# Designing a minibinder against an HSP20 family protein

An arginine stands out from a strand of the target, an HSP20 family protein from Thermoactinomycetaceae, with a histidine and a second arginine nearby. A 66-residue minibinder lies along this strand. Every structure and binding outcome here is computed, not measured.

Target sequence: MKTEDFSRWQQLAKQFLGDEFFQDIVGSQGSKASSAYPAVDVYQGKNEVIVLVNLPGVEEFRQVDIKVEGDQLTISGNIAESYGDHEVIISERKQGPFSKTVSLGAPVARKYKHARYRRGVLELRYPKL

Starting binder: GIKVTAEITFFSDGWIELEILRKDDNGDIDIEAYMVDKNDEDDLLELEEAIEEAESEGAEFYYKIQ

In silico complex, binder last:
Amino acid sequence: MKTEDFSRWQQLAKQFLGDEFFQDIVGSQGSKASSAYPAVDVYQGKNEVIVLVNLPGVEEFRQVDIKVEGDQLTISGNIAESYGDHEVIISERKQGPFSKTVSLGAPVARKYKHARYRRGVLELRYPKL
Amino acid sequence: GIKVTAEITFFSDGWIELEILRKDDNGDIDIEAYMVDKNDEDDLLELEEAIEEAESEGAEFYYKIQ
């Protein structure tokens, strides 16, 4: 960060931090038994838990909903692709809504500290409580 | 080349989110996000470093309040 750019966003932060803002609340529902999709790995370290999720085709983070409650993480979203003018011959890829809840092995902060999505893999880092 | 955008969101509860989108000429994307409590000095330092990296990559910066 250069001092000028950092100062600019800090000035904006100070200007608005005292005001109320709108917040969208979206409840996700883990309905049935744990599904096979998406595939998830969980790594527990000394101070953090790392969660890796295979999620090809994400273009924006808001397409994926992530909720942490204690030591449980729920990931949900919707996969919509269509070739409406084409006949479907085989359809094996996951389509439509998905939701999966996994145990992290330790309680973690409600918000991730860092997230990264690249090459179809979502990586989440949560500090341990 | 790589096109980089950075969005900083200030939430009413005092959290700050930085989201960096990197898109190359092939359409491959790399999305990165930091979630920082405004009162956590170490996290603010990490956020500052991430902003510097985005700036060095030529990012366009956008600011949002929620």
């Amino acid at each position: 960060m250069k001092t000028e750019d950092f100062s600019r966003w800090q000035q904006l932060a100070k200007q608005f931090l005292g005001d109320e803002f709108f917040q969208d609340i979206v409840g996700s529902q883990g309905s049935k038994a744990s599904s096979a999709y998406p595939a998830v790995d969980v790594y527990q370290g000394k101070n953090e838990v790392i969660v890796l999720v295979n999620l090809p085709g994400v273009e924006e983070f808001r397409q994926v909903d992530i909720k942490v409650e204690g030591d449980q993480l729920t990931i949900s979203g919707n996969i919509a692709e269509s070739y409406g003018d084409h006949e479907v011959i085989i359809s094996e890829r996951k389509q439509g809504p998905f939701s999966k809840t996994v145990s992290l092995g330790a309680p973690v902060a409600r918000k991730y500290k860092h997230a990264r999505y690249r090459r179809g893999v979502l990586e989440l880092r949560y500090p341990k409580l | 080349g790589i096109k980089v955008t950075a969005e900083i969101t200030f939430f009413s509860d005092g959290w700050i989110e930085l989201e960096i989108l990197r898109k190359d000429d092939n359409g491959d994307i790399d999305i990165e996000a930091y979630m920082v409590d405004k009162n956590d000095e170490d996290d603010l330092l990490e956020l500052e470093e991430a902003i510097e990296e985005a700036e060095s990559e030529g990012a366009e910066f956008y600011y949002k309040i929620q």

The binder's third strand pairs with the target through backbone hydrogen bonds, from I31, A33 and M35 to target Y117, A115 and K113 respectively. Binder D30 and E32 form salt bridges with the central arginine, R116. Each candidate adds mutations to the running best, and they carry forward only if it improves.

## Candidate 1

Is Y34F + E46T a gain or a loss for binding?

Prediction: Seemingly a gain, and both mutations carry forward. Binder F34 rests against target H114 as the tyrosine did, suggesting the hydroxyl is dispensable. In the binder's helix, T46 gives up a faint contact with target K113. The pose shifts, and neither mutation can take sole credit.

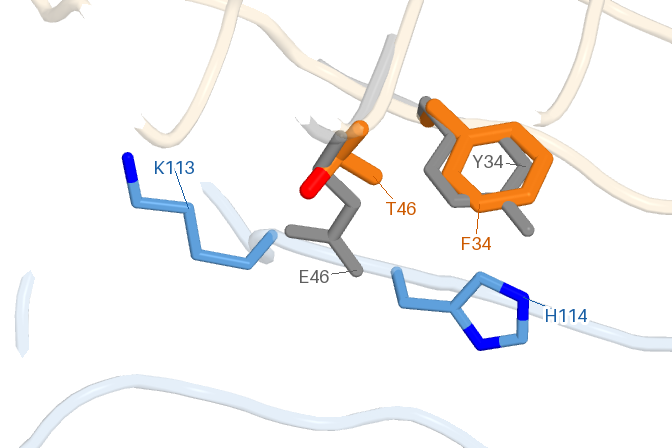
Y34F + E46T near target K113 and H114, with old side chains gray, new ones orange and target residues blue. These views use one predicted model apiece and draw its polar contacts as dashes; the description keeps to bonds found in a majority of the models.

## Candidate 2

How does E17D + F34H affect recognition of the target?

Prediction: Recognition suffers badly. Binder H34 still meets target H114, but binder E32 loses its hold on that histidine, which may explain the decline. The shorter D17 no longer grazes target Y112.

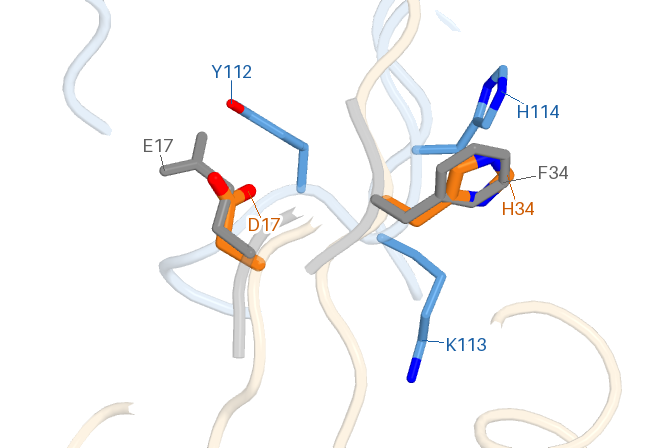
E17D + F34H beside target Y112, K113 and H114.

## Candidate 3

How does D30H + E32D rate as a modification?

Prediction: Very harmful, most likely. Binder H30 stays against target R118 but forfeits the salt bridge to R116. D32 keeps its polar bonds yet loses its packing, and the pose shifts.

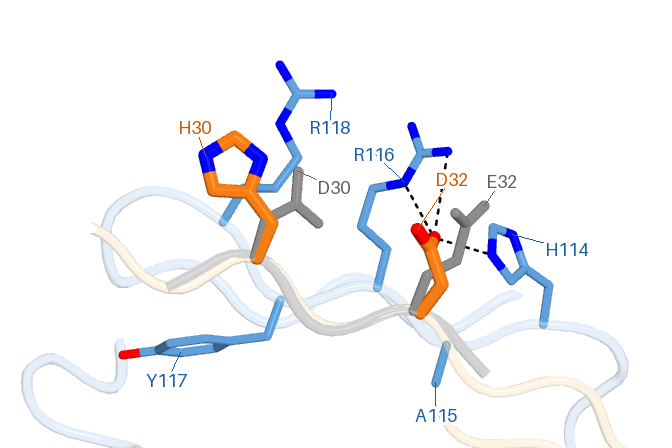
D30H + E32D beside target H114, R116 and R118.

## Candidate 4

Is E32Q + F34S an improvement or a regression over the running best?

Prediction: A regression. Neutral Q32 loses the salt bridge to target R116 and its contacts with H114. In a shifted pose, binder S34 hydrogen-bonds to H114, apparently too little to replace a charge and a ring.

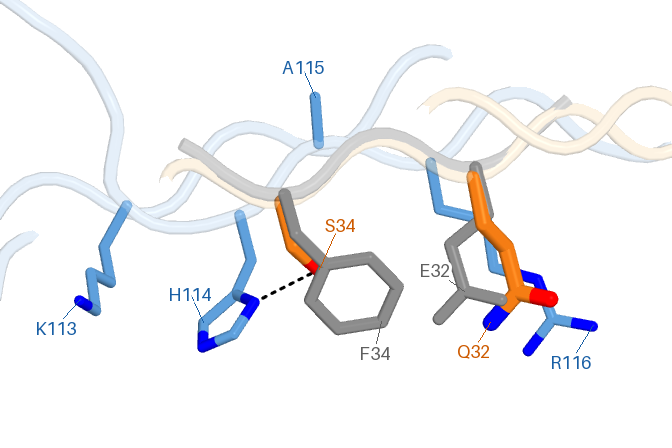
E32Q + F34S near target H114 and R116.

## Candidate 5

Should we expect I29Q + E32D to boost binding?

Prediction: No, expect a steep decline. Binder Q29 gains a hydrogen bond to the backbone of target E59. However, D32 no longer packs against target H114, and binder I31 leaves target E60. The salt bridge survives, so charge alone seems insufficient.

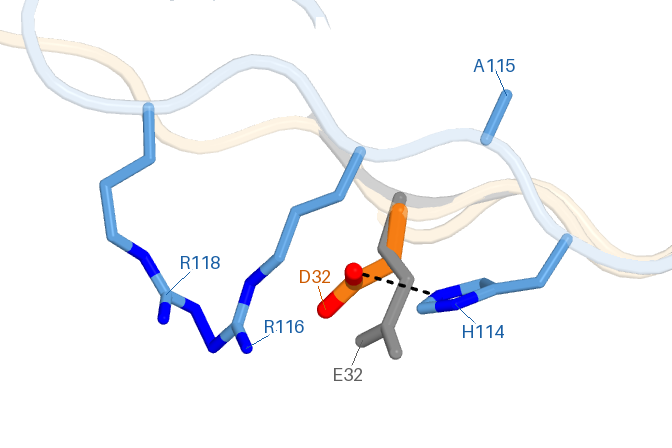
E32D beside target H114, R116 and R118.

## Candidate 6

Does binding gain or lose with D30Q + E32V?

Prediction: Seemingly a large loss. Both new side chains touch target R116, and Q30 hydrogen-bonds to it, but both salt bridges vanish. Neutral contact looks like a poor substitute.

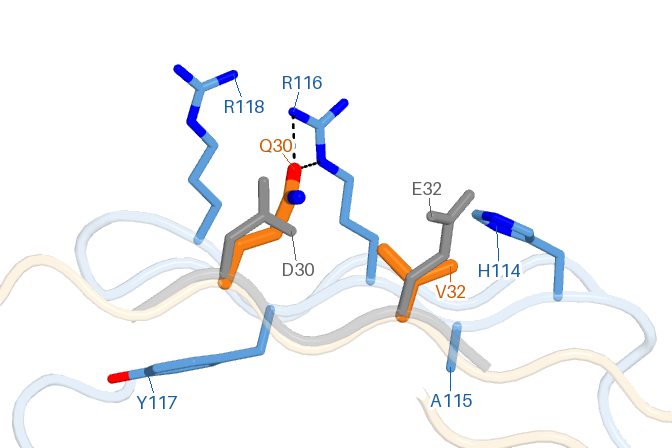
D30Q + E32V near target H114, R116 and R118, with the old binder laid onto the new pose.

## Candidate 7

What does E17A + D30K do to recognition?

Prediction: Recognition suffers greatly. Binder K30 breaks the salt bridge with target R116 and brings positive charge near R118, probably causing repulsion. The pose shifts, and A17 makes no lasting contact.

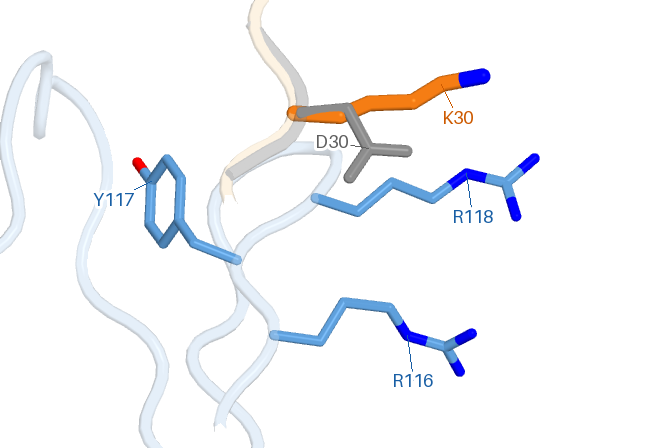
D30K beside target R116, Y117 and R118.

## Candidate 8

How would you rate F34Q + D40E for binding?

Prediction: Harmful, most likely. Binder Q34 only skims target K113 and H114, and E32 loses its salt bridge to R116. The ring may have helped steady this stretch. Binder loop position 40 stays off the target with either acid.

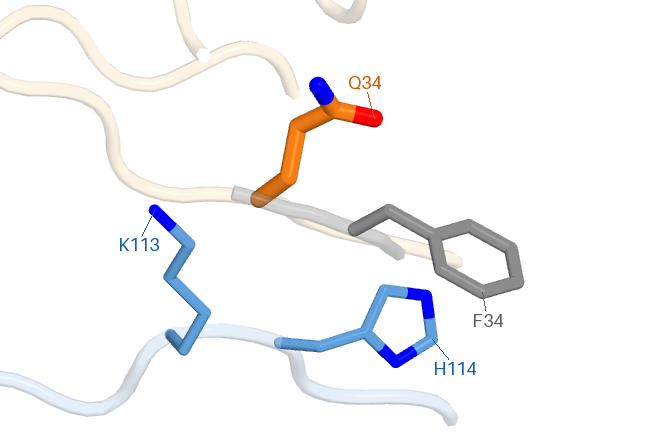
F34Q near target K113 and H114.

## Candidate 9

Does E32I + D43Y improve on the running best or fall behind?

Prediction: A large regression. Binder I32 preserves packing but loses the hydrogen bond to target H114 and the salt bridge to R116. In the helix, Y43 trades a salt bridge with target K113 for packing and a hydrogen bond to its backbone. Losing two charge pairs is the likely cost.

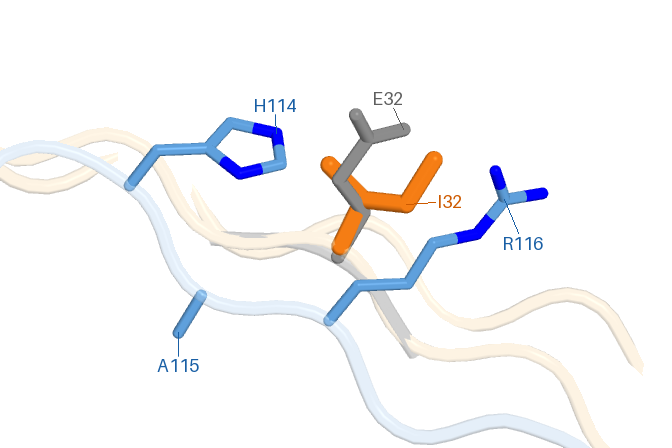
E32I beside target H114, A115 and R116.

## Candidate 10

Is a boost likely from E32D + M35E?

Prediction: No, expect a sharp decline. Binder E35 loses methionine's contact with target Y112 and the backbone bond to K113, while D32 lets go of R116. The binder adopts a different pose, suggesting disturbed strand pairing.

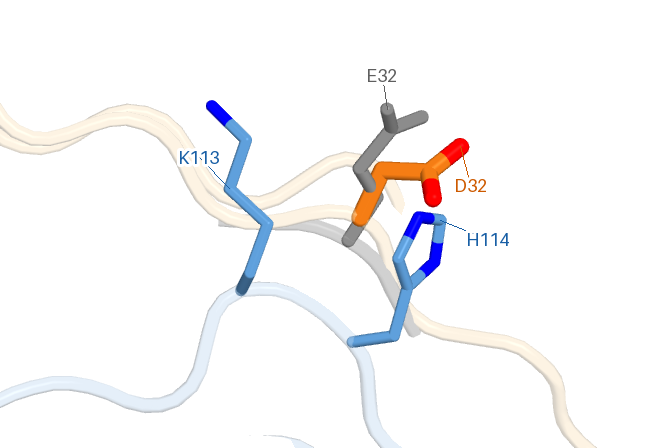
E32D near target K113 and H114, with the old binder laid onto the new pose.

## Candidate 11

Would you call E17Y + E32I a gain or a loss?

Prediction: Seemingly a loss. Isoleucine again lies against target H114 and R116 without glutamate's polar bonds. Binder Y17 merely brushes target F61 and Y112, apparently offering little in return.

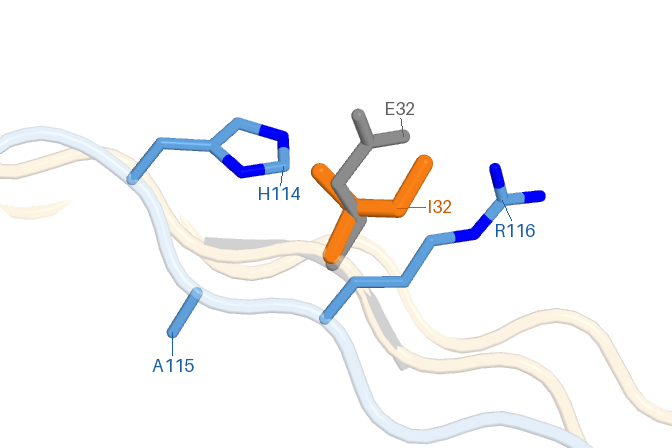
E32I with target H114, A115 and R116.

## Candidate 12

How does recognition respond to K23R + A33V?

Prediction: Recognition improves, and both mutations join the running best. Binder A33 was by now touching only F61 of the target's aromatic pair, F61 and Y112. The larger valine reaches both, plausibly filling the space better. Binder M35 and D43 also settle against target K113. R23 makes no stable contact, though its contribution cannot be separated.

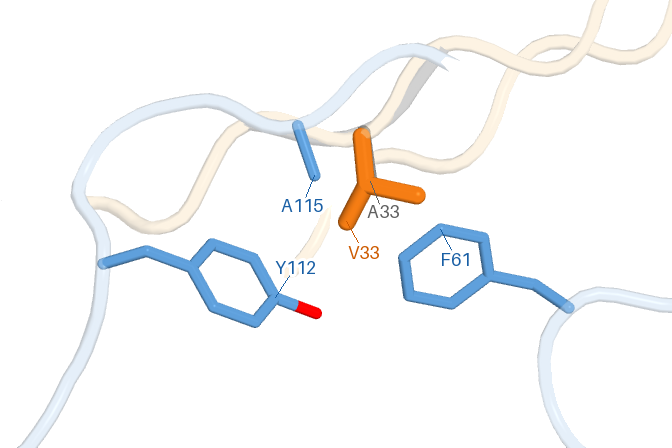
A33V beside target F61, Y112 and A115.

## Candidate 13

Is W15E + I31K beneficial, harmful or neutral?

Prediction: Harmful, most likely. Binder E15 and K31 form salt bridges with target K111 and E60 respectively, and others appear at target R62. These apparently fail to repay the loss of two hydrophobic side chains, and binder E19 now sits near the like-charged E60.

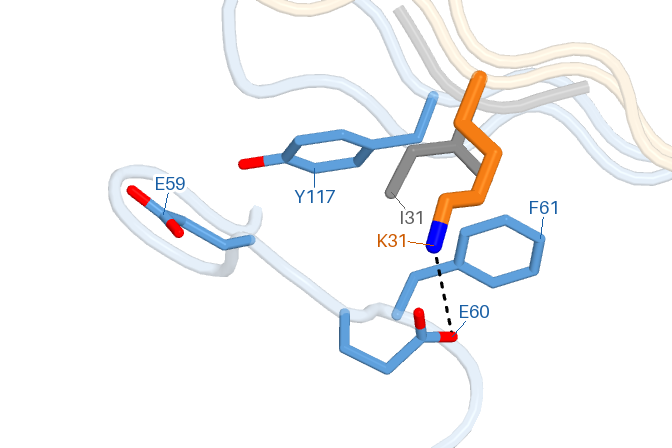
I31K near target E60, F61 and Y117.

## Candidate 14

Is D30L + I31L a step forward or back?

Prediction: A large step back. Binder L31 retains isoleucine's contacts and adds packing against target Y117. Suspicion therefore falls on L30, which touches target R116 but cannot pair with its charge. Binder E32 also loses packing against H114.

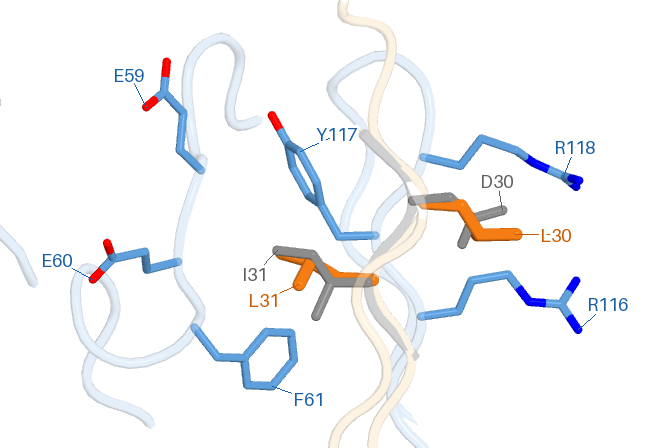
D30L + I31L beside target F61, R116, Y117 and R118.

## Candidate 15

Should D30Y + E32D strengthen binding?

Prediction: No, expect a decline. Binder Y30 leans on target R118 without bridging to R116, and the shorter D32 keeps its polar bonds but sheds its packing, much as in candidate 3.

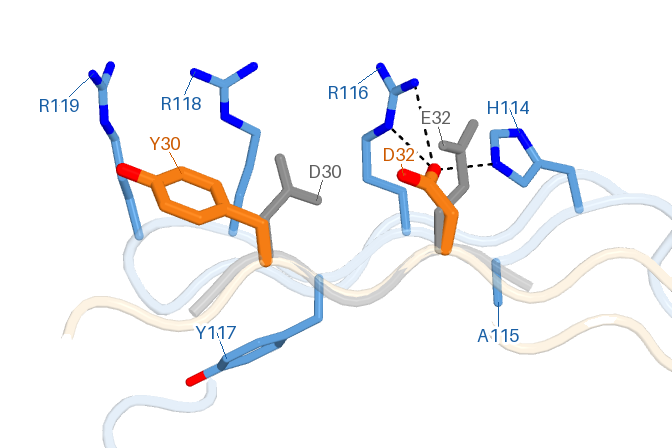
D30Y + E32D near target H114, R116 and R118.

## Candidate 16

Does E17A + R22E bring a gain or a loss?

Prediction: Seemingly a loss. Replacing binder R22 removes a positive charge near target R116, but neither new residue finds a steady partner. The pose shifts and binder E32 loses its salt bridge, which may outweigh any relief.

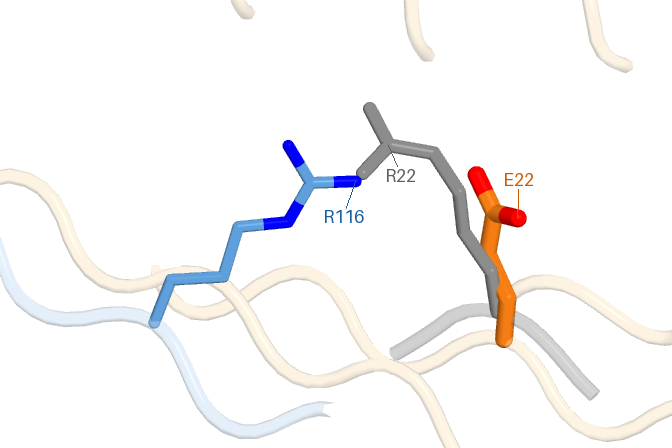
R22E with target R116.

## Candidate 17

What is the effect of I29Y + E32Y on recognition?

Prediction: Recognition suffers severely. Binder Y29 trades contact with target E59 for Y117 and the backbone of V58. In the shifted pose, bulky Y32 hardly meets target H114 or R116, probably the greater cost.

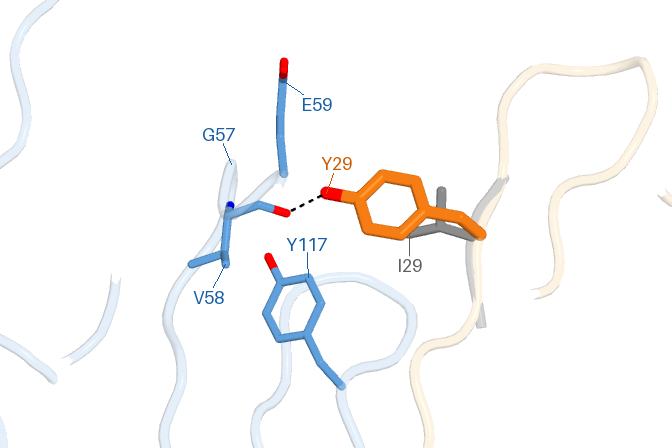
I29Y near target V58, E59 and Y117, with the old binder laid onto the new pose.

## Candidate 18

How should R22Y + V33N be rated?

Prediction: Very harmful, most likely. Binder N33 leaves target F61, and its backbone pairs with K113 instead of A115 in a different pose. A polar amide seems ill suited to this aromatic patch. Y22 has no lasting target contact.

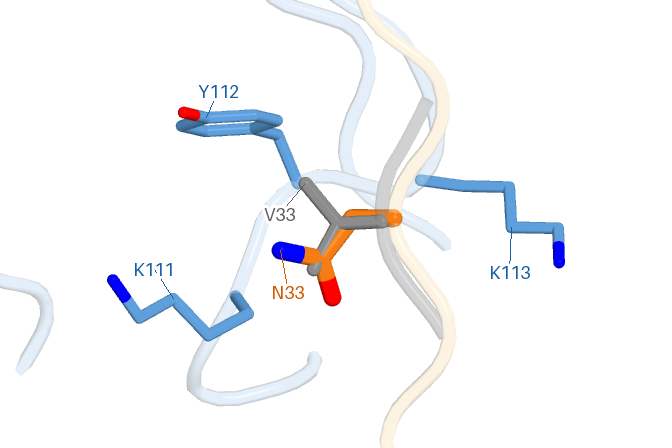
V33N near target K111, Y112 and K113, with the old binder laid onto the new pose.

## Candidate 19

Is E17R + L21D an improvement or a regression?

Prediction: An improvement, and both mutations are kept. On the binder's second strand, R17 only grazes target F61 and Y112, and position 21 stays off the target. The benefit may be indirect: binder R23 now forms a salt bridge with target E59 and hydrogen-bonds to its backbone.

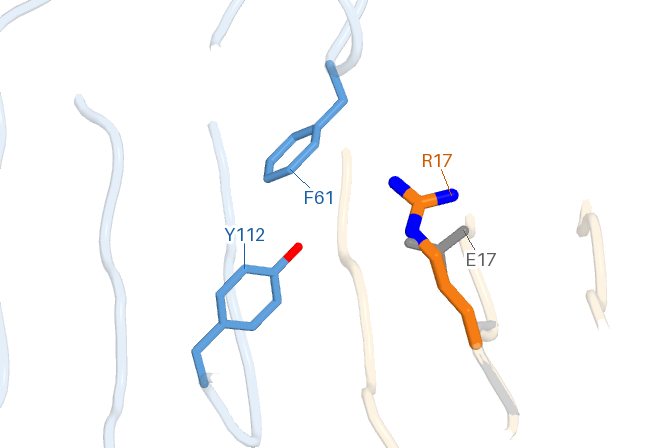
E17R beside target F61 and Y112.

## What this target wants

Candidate 19 is the overall best, carrying E17R + L21D + K23R + A33V + Y34F + E46T. It is predicted to bind far better than the start, with a confidently modelled interface.

Final binder: GIKVTAEITFFSDGWIRLEIDRRDDNGDIDIEVFMVDKNDEDDLLTLEEAIEEAESEGAEFYYKIQ

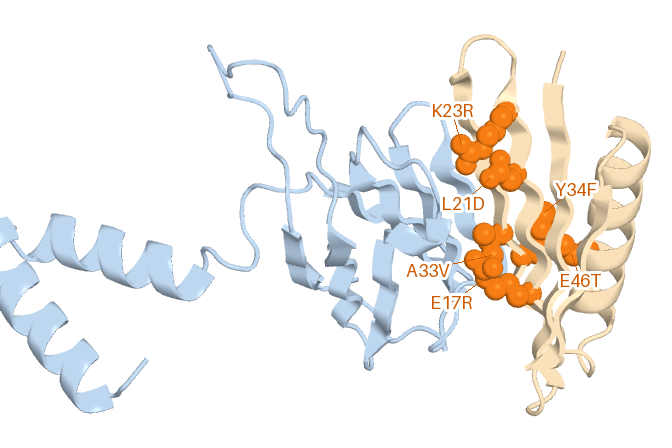
The final complex, with the target pale blue, the binder pale orange and side chains that differ from the start as orange spheres.

The predictions favor a binder strand paired with the target's backbone through positions 31, 33 and 35. These suit hydrophobic side chains: isoleucine against target F61, valine reaching F61 and Y112, and methionine against K111 and Y112. On the strand's other face, they favor aspartate at 30 and glutamate at 32 for target R116, with phenylalanine at 34 against H114. Around this core, binder W15 meets target K111, D43 pairs with K113, and R23 pairs with E59.

Because the mutations come in pairs, these preferences are inferences. The predictions disfavor removing either acid facing R116, shortening the one at 32, or putting polar side chains at 31, 33, 34 or 35, even when new hydrogen bonds or salt bridges appear in exchange.